A surface of exposed aromatic rings and leucines, mixed with loop backbone and an aspartate, sets a binder two tasks: cover the greasy parts closely, and give a partner to any polar group that loses its water. Here that surface belongs to a killer toxin Kp4 domain-containing protein from Basidiomycota, and the binder is a helical protein of 81 residues. All structures and effects described here are computed predictions, plausible but unverified by experiment.

Target sequence: MKFFSAVSIAAAASTLASAATLPGLMKRQGNIDDRPTCGTTGDATLSDCQWLHDNWPDFPDWSPTCHYWGGSIQTAWRPACHGNCCVYVDWNGGLWADIQTAVGHLLGCGDKGKNTVNGVLQVVDSGRVCISNGDGCGDCFED

Starting binder: MEELKAELKEFFIALARFVMQTGVPVDPEEIKRVYKEFKGEPSLDEKIEGLEEFKKKIGKYPELKEFVEELQRLIEKLRKQ

Predicted complex (target, then binder):
Amino acid sequence: MKFFSAVSIAAAASTLASAATLPGLMKRQGNIDDRPTCGTTGDATLSDCQWLHDNWPDFPDWSPTCHYWGGSIQTAWRPACHGNCCVYVDWNGGLWADIQTAVGHLLGCGDKGKNTVNGVLQVVDSGRVCISNGDGCGDCFED
Amino acid sequence: MEELKAELKEFFIALARFVMQTGVPVDPEEIKRVYKEFKGEPSLDEKIEGLEEFKKKIGKYPELKEFVEELQRLIEKLRKQ
């Protein structure tokens, strides 16, 4: 079961990479134990993010990527958007359903008066999930 | 059965992500298409046959060995339905 997230192909290129790539392989039952950090990413439209969460895509689109600085050049993915709301991830270890759950927690960063939301959430043993406006990496992962 | 369908969905999503990240030459759009065909109206036997065929296709890539093993496990669970 350790291979369910199936990130171990880095391991086919290197044993060190395979050992490091699957911490969240199995049944991370909402291992979202860090509170979101609000107010640090690009503003998305709150009602668009609510819609995206409630009408979660059945299958992500992993082709949109972006680059950010994290001690070196890093790649993040932008697997889903609706209107002016996009979700970003910086790691490939989480289940798609868990990313939806993280987006649900990030809606708590919303400002109903302005109809805006932004934020980033760490998924334990995986990576970060971010809501932003779809521009570049949405200011999601840079300092 | 619904839990198994969720497991298969996450399998295809993880495989698509993996080939995008690593460059293994399996088309992510084909992966999505195989998942959509599995969701459709074919009989269970036809669905299993399609998954076996896909397993053979990806099985030629050593980088995907663990995905092949997981797909085999999921197919075996489907046969018990």

The binder's first helix initially lies along the target's F59, P60, W62 and W96, while its second meets the target's D58 and F59. Each variant is compared with the parent sequence, meaning the best design so far. Replacements always refer to the binder.

We begin with E10→F. This first-helix glutamate rests against the target's L95 and W96 and hydrogen-bonds to the backbone of W96 and A97. The change seems to hurt predicted binding badly. The model finds no reliable placement for the binder. Phenylalanine cannot replace those hydrogen bonds, which probably help anchor the helix.

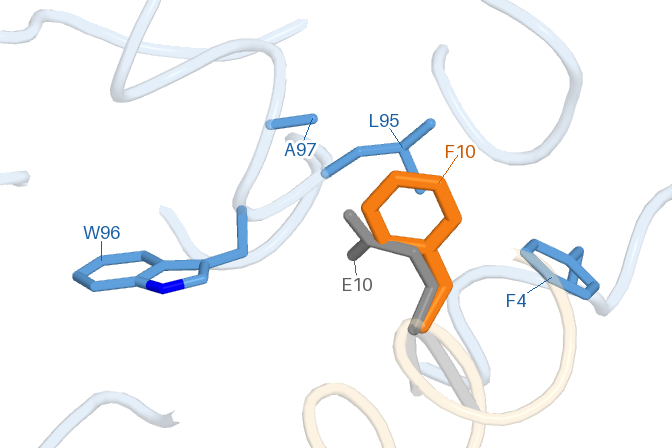
E10→F on the parent's pose near target L95, W96 and A97, with the old side chain gray, the new one orange and target residues blue. Here and below, any dashes link polar atoms that lie close in one sampled model; a bond that most other predictions lack is treated as absent in the text.

The next variant combines R17→I, Q21→M and K39→S. R17 touches the target's W62 and bonds to its W91 backbone, Q21 lies on target W77, and K39, in the second helix, forms a salt bridge with target D58. Swapping these in is expected to leave a much weaker binder. No convincing complex emerges. Two polar links are removed together, so neither can take the blame alone.

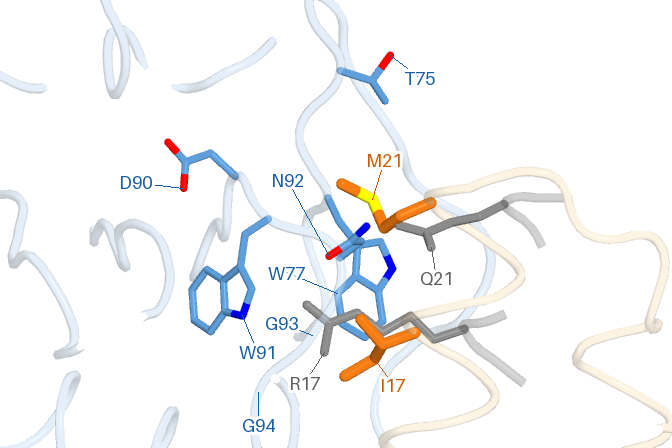
R17→I and Q21→M near target W77, W91 and N92.

Now take Y35→R, E66→K and F67→R. Y35 lies against the target's D58 and F59 and hydrogen-bonds to D58; the other two, in the fourth helix, make no lasting target contact. Carrying these, the binder is predicted to attach far less firmly. Its position becomes uncertain. Arginine could pair with aspartate, but losing two aromatic rings may cost both packing and fold stability.

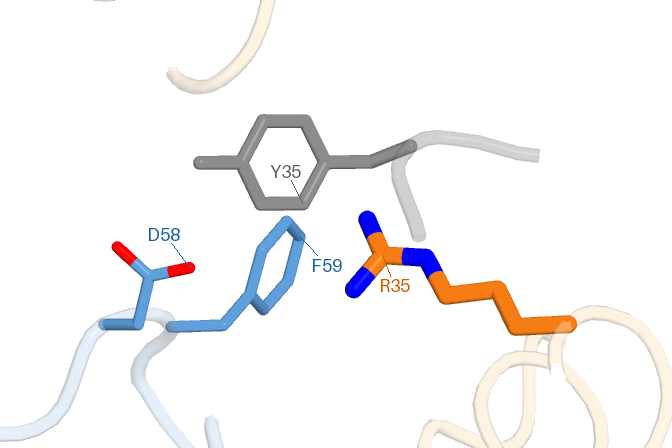
Y35→R on the parent's pose beside target D58 and F59.

K9→P comes with E63→K and E70→D. Only K9 has steady contacts, including a salt bridge and a backbone hydrogen bond to the target's D58. The modelled binder probably holds less tightly. It shifts, D70 meets target L22 and L25, P9 loses contact, and R17 releases the target's W91 backbone. Proline is a natural suspect, since it removes the charge and disrupts helices.

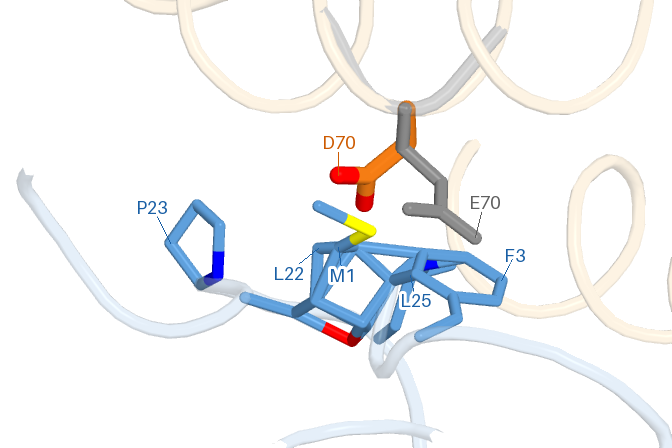
E70→D near target L22 and L25, with the old binder laid onto the new pose.

K36→E reverses a second-helix charge that has no steady target partner. In this variant the predicted association is stronger than in the parent sequence, and E36 is carried forward. It makes no steady contact either, although the binder's E66 now touches target T21 and bonds to the L22 backbone. The contacts do not explain how this distant gain arises.

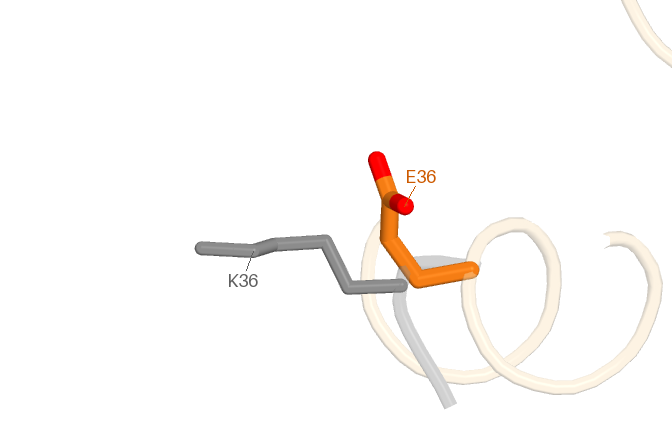
K36→E, with no target residue close enough to draw.

Consider A16→M, E66→D and F67→P. A16 touches the target's F59, E66 has its new contacts, and F67 now rests on target L22. The combination seems to hurt predicted binding severely. M16 still reaches F59, but positions 66 and 67 disengage, the binder shifts, and its I13 and Y35 lose hydrogen bonds. Proline may distort the fourth helix.

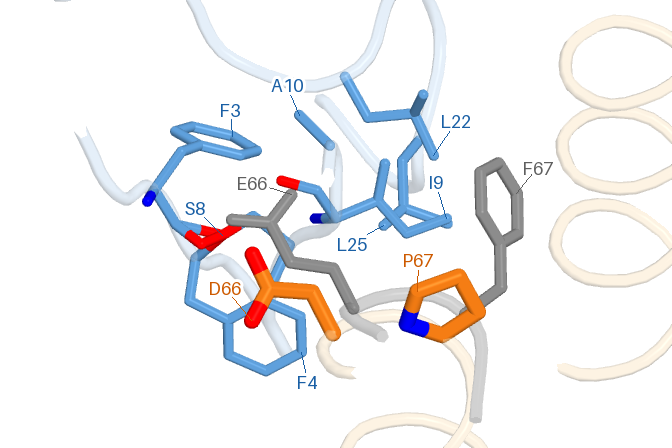
E66→D and F67→P near target L22 and L25.

F67→L changes only the ring lying on the target's L22. Swapping in leucine is expected to give a weaker binder. L67 keeps that contact, but the neighbouring E66 loses target T21. The larger ring probably supports this edge of the interface better.

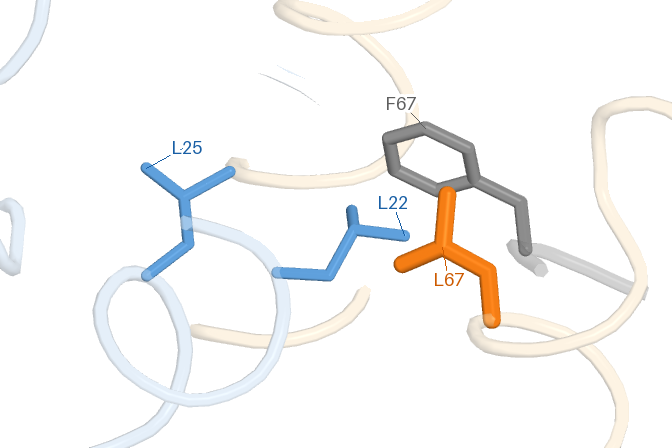
F67→L beside target L22 and L25.

Next are Q21→R, K32→M and E66→K. Q21 now touches the target's W77 and hydrogen-bonds to N92, K32 lies on target F59, and E66 meets target T21 and L22. With these, the binder is predicted to attach much less firmly. The model cannot settle on an arrangement, and with three contact sites altered the cause stays unresolved.

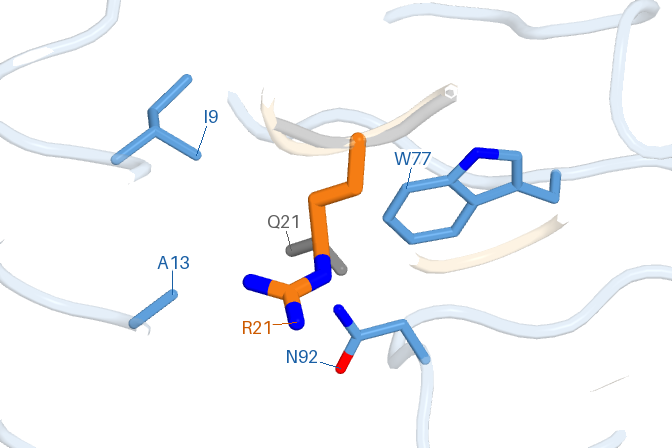
Q21→R on the parent's pose near target W77 and N92.

R17→K keeps the charge of a residue now lying against the target's W62, N92 and G93. Probably, the modelled binder holds far less tightly. Lysine retains W62 and N92 and bonds to the N92 and G94 backbone, but leaves G93. In these surroundings arginine's broad, flat tip may fit better; extra hydrogen bonds do not guarantee a gain.

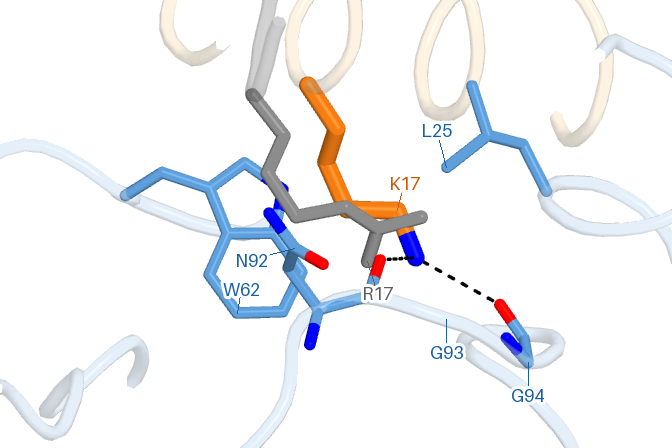
R17→K near target W62, N92, G93 and G94.

E7→L and F11→L now accompany F67→L. E7 grazes the target's M26, F11 rests on it, and F67 covers target L22. Here the computed association is weaker than the parent's. The leucines keep those contacts, but E66 loses target T21 and its bond to L22. F67→L alone was also unfavourable and may account for the decline.

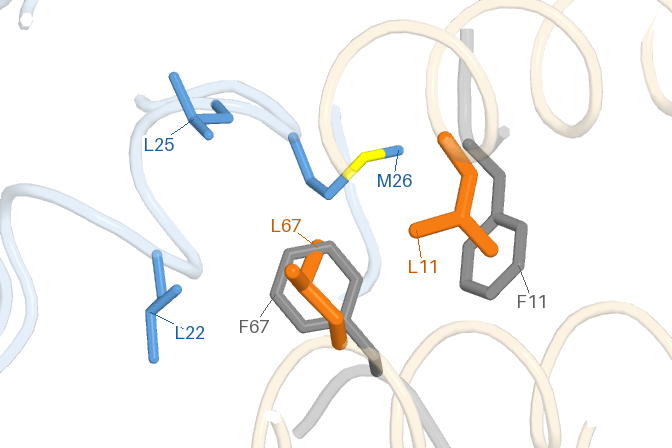
F67→L and F11→L near target L22, L25 and M26.

Another variant joins F11→L, I31→T and F67→E, at residues that respectively touch the target's M26, skim F59 and cover L22. These changes seem to do great harm to predicted binding. The binder shifts, E67 only brushes target P23, and contacts to target D58, F59 and W62 are lost elsewhere. A carboxylate is probably a poor partner for leucine.

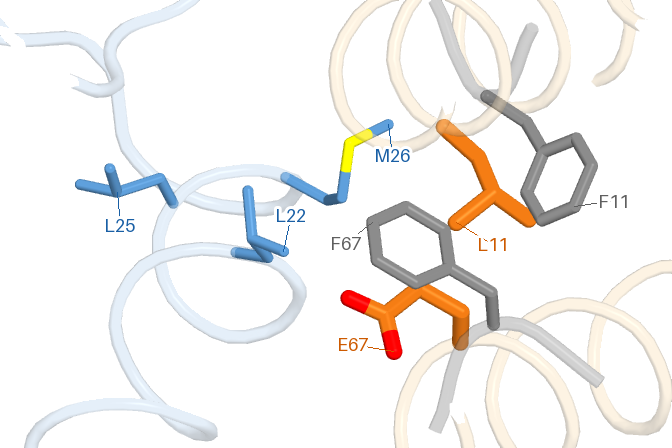
F67→E and F11→L near target L22, L25 and M26.

Now come I13→M, R17→Y and K39→P. I13 sits among the target's F59, P60, W62 and W96, R17 lies by W62 and N92, and K39 pairs with D58. Swapping in all three is expected to leave a far weaker binder. No dependable pose is found. Altered central packing, a lost salt bridge and a helical proline could each contribute.

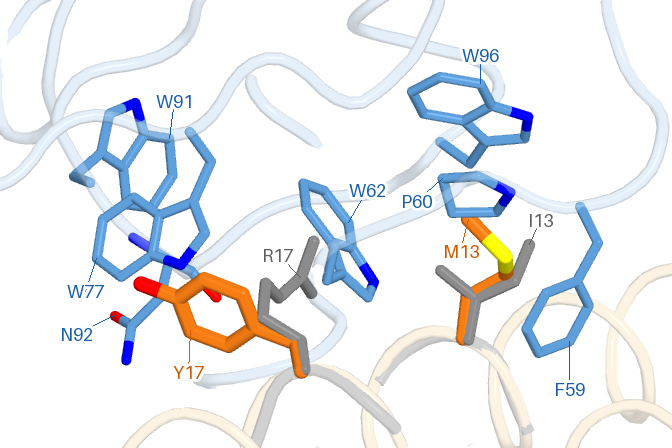
R17→Y and I13→M on the parent's pose near target F59, P60, W62 and W96.

A16→Y, R17→K and Q21→M reshape one stretch of the first helix, where the old residues touch the target's F59, W62, W77, N92 and G93. Carrying them, the binder is predicted to attach more firmly, and this becomes the parent sequence. Y16 spans target F59 and W62, K17 touches L25 and W62 and bonds to the N92 backbone, and M21 meets W62 and N92. The binder's F18 also gains target A20 and L25, though I13 leaves W62 and Y35 loses its hydrogen bond.

Fuller coverage of the target's W62 may outweigh those losses. Notice that R17→K was strongly unfavourable alone: its value evidently depends on its neighbours, whose separate contributions we cannot tell.

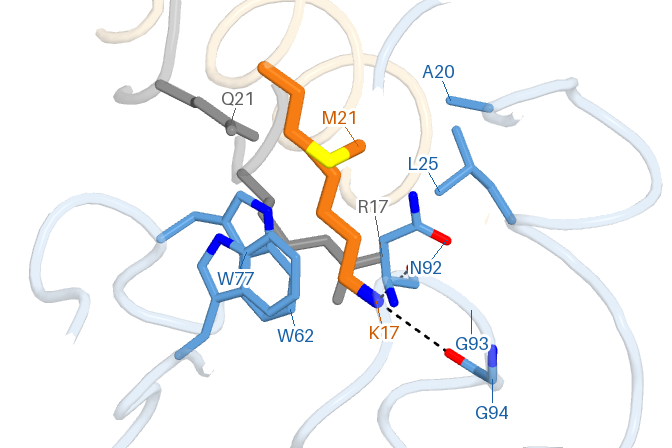
R17→K and Q21→M near target L25, W62 and N92.

F18→Y adds a hydroxyl to the ring resting on the target's A20 and L25. The modelled binder probably holds about as tightly, and F18 is retained. Tyrosine keeps both contacts, and the binder's M21 gains target L25. The shared ring seems to do the work.

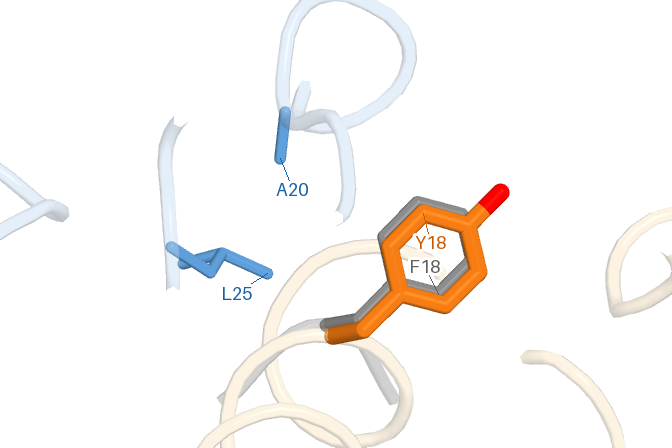
F18→Y beside target A20 and L25.

Take K17→I, M20→K and K32→R. K17 bonds to the target's N92 backbone, M20 touches target W62 and S63, and K32 lies on F59. In this variant the predicted association is much weaker. I17 packs against target L25, P60 and W62 without the backbone bond, K20 bonds to S63, R32 keeps F59, and Y35 slips off D58. Losing that backbone bond and placing a charge at position 20 may both be costly.

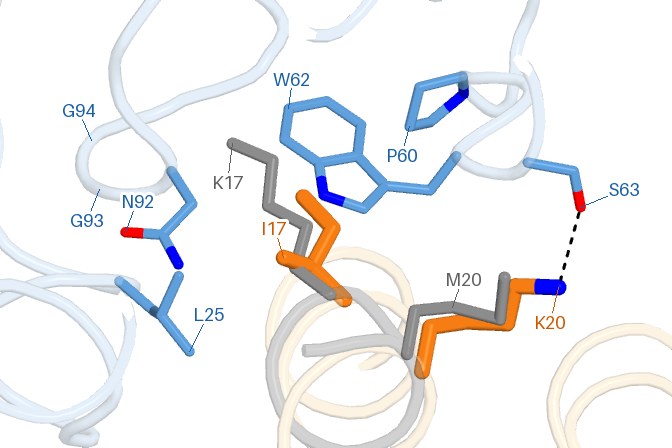
K17→I and M20→K near target W62, S63 and N92.

M21→I, K32→L and E66→H alter residues touching, respectively, the target's W62 and N92, its F59, and its L22. The set seems to hurt predicted binding greatly. L32 keeps F59, but I21 loses W62 and H66 scarcely reaches L22. Branched isoleucine may lack methionine's reach.

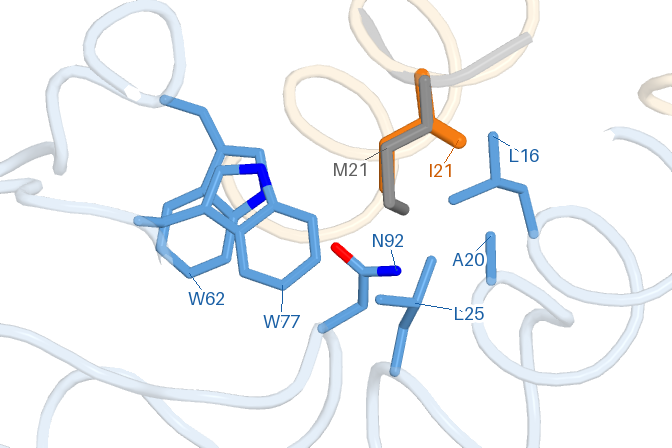
M21→I near target W62 and N92.

Next are E7→R, K17→D and D27→S. E7 grazes the target's M26, K17 lies on L25 and W62 and bonds to N92, and D27 sits in a loop without steady contact. Swapping these in is expected to weaken binding sharply. The model offers no trustworthy placement. Aspartate is a likely contributor, being short and unable to donate lysine's hydrogen bond.

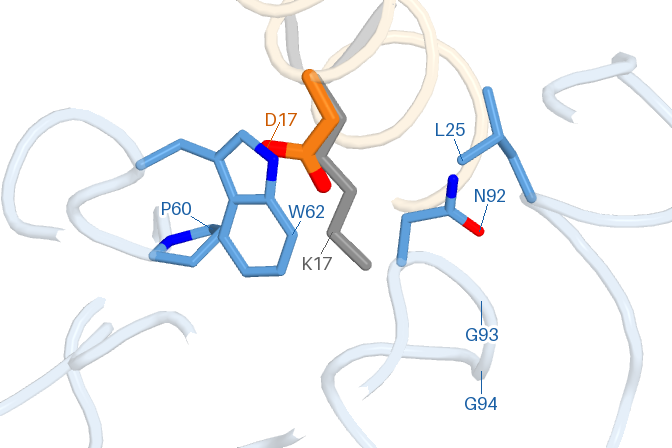
K17→D on the parent's pose near target L25, W62 and N92.

I13→F enlarges the residue nestled among the target's F59, P60 and W96. Carrying it, the binder is predicted to attach far less firmly. No well-defined complex remains. This space probably cannot accommodate a rigid ring, however hydrophobic.

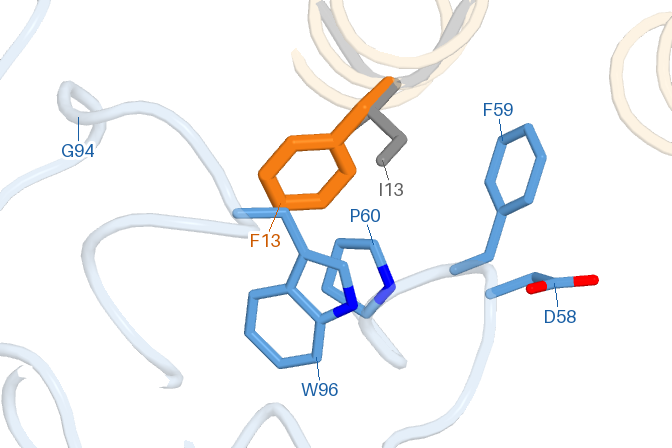
I13→F on the parent's pose near target F59, P60 and W96.

Consider F12→L, Y35→W and E66→D. F12 touches the target's F59, Y35 lies on D58 and F59, and E66 meets L22. Probably, the modelled binder holds more tightly, and all three are kept. Those contacts persist, W35 hydrogen-bonds to target D58, and the binder's I31 now packs against F59. Tryptophan offers both a broad ring and a donor, and a smaller residue 12 may make room, but no replacement is isolated.

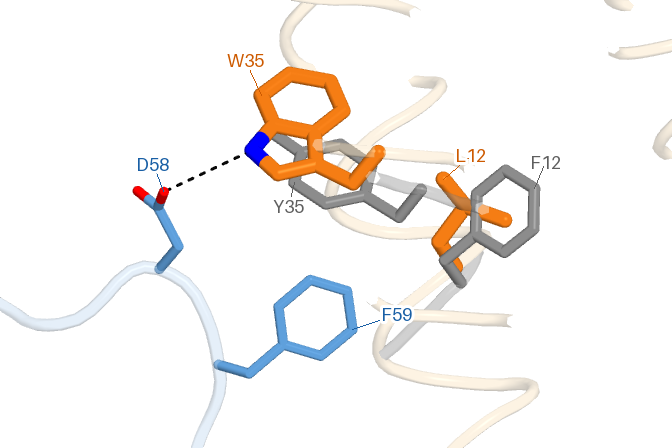
Y35→W and F12→L beside target D58 and F59.

This is the best design overall, predicted to bind far better than the start through a confidently modelled interface. It carries F12→L, A16→Y, R17→K, Q21→M, Y35→W, K36→E and E66→D.

Final binder: MEELKAELKEFLIALYKFVMMTGVPVDPEEIKRVWEEFKGEPSLDEKIEGLEEFKKKIGKYPELKDFVEELQRLIEKLRKQ

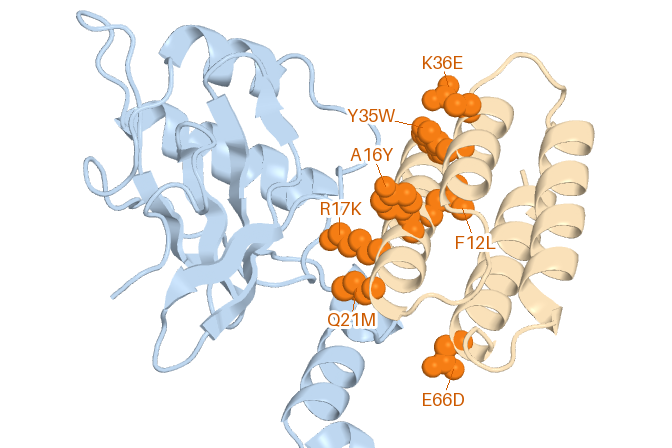
The whole final complex, with the target pale blue, the binder pale orange and side chains differing from the start as orange spheres.

The predictions favor a hydrophobic centre with well-placed polar partners. Isoleucine at binder position 13 fits among the target's F59, P60 and W96. The binder's L12, Y16, I31 and W35 surround target F59, while Y16, M20 and M21 cover target W62. Rings suit binder positions 18 and 67, against the target's A20, L25 and L22.

Among polar groups, the model favors glutamate at binder position 10 for the target's W96 and A97 backbone, and a long positive donor at 17, with lysine favored only alongside Y16 and M21. The binder's K9, K39 and W35 partner target D58. E36 is also favored, for unclear reasons, since it sits near that like charge. The predictions argue against phenylalanine at 10 or 13 and a smaller residue at 67 and, less directly, against helical prolines, isoleucine or aspartate at 17, and new charges at the hydrophobic positions 20 and 67.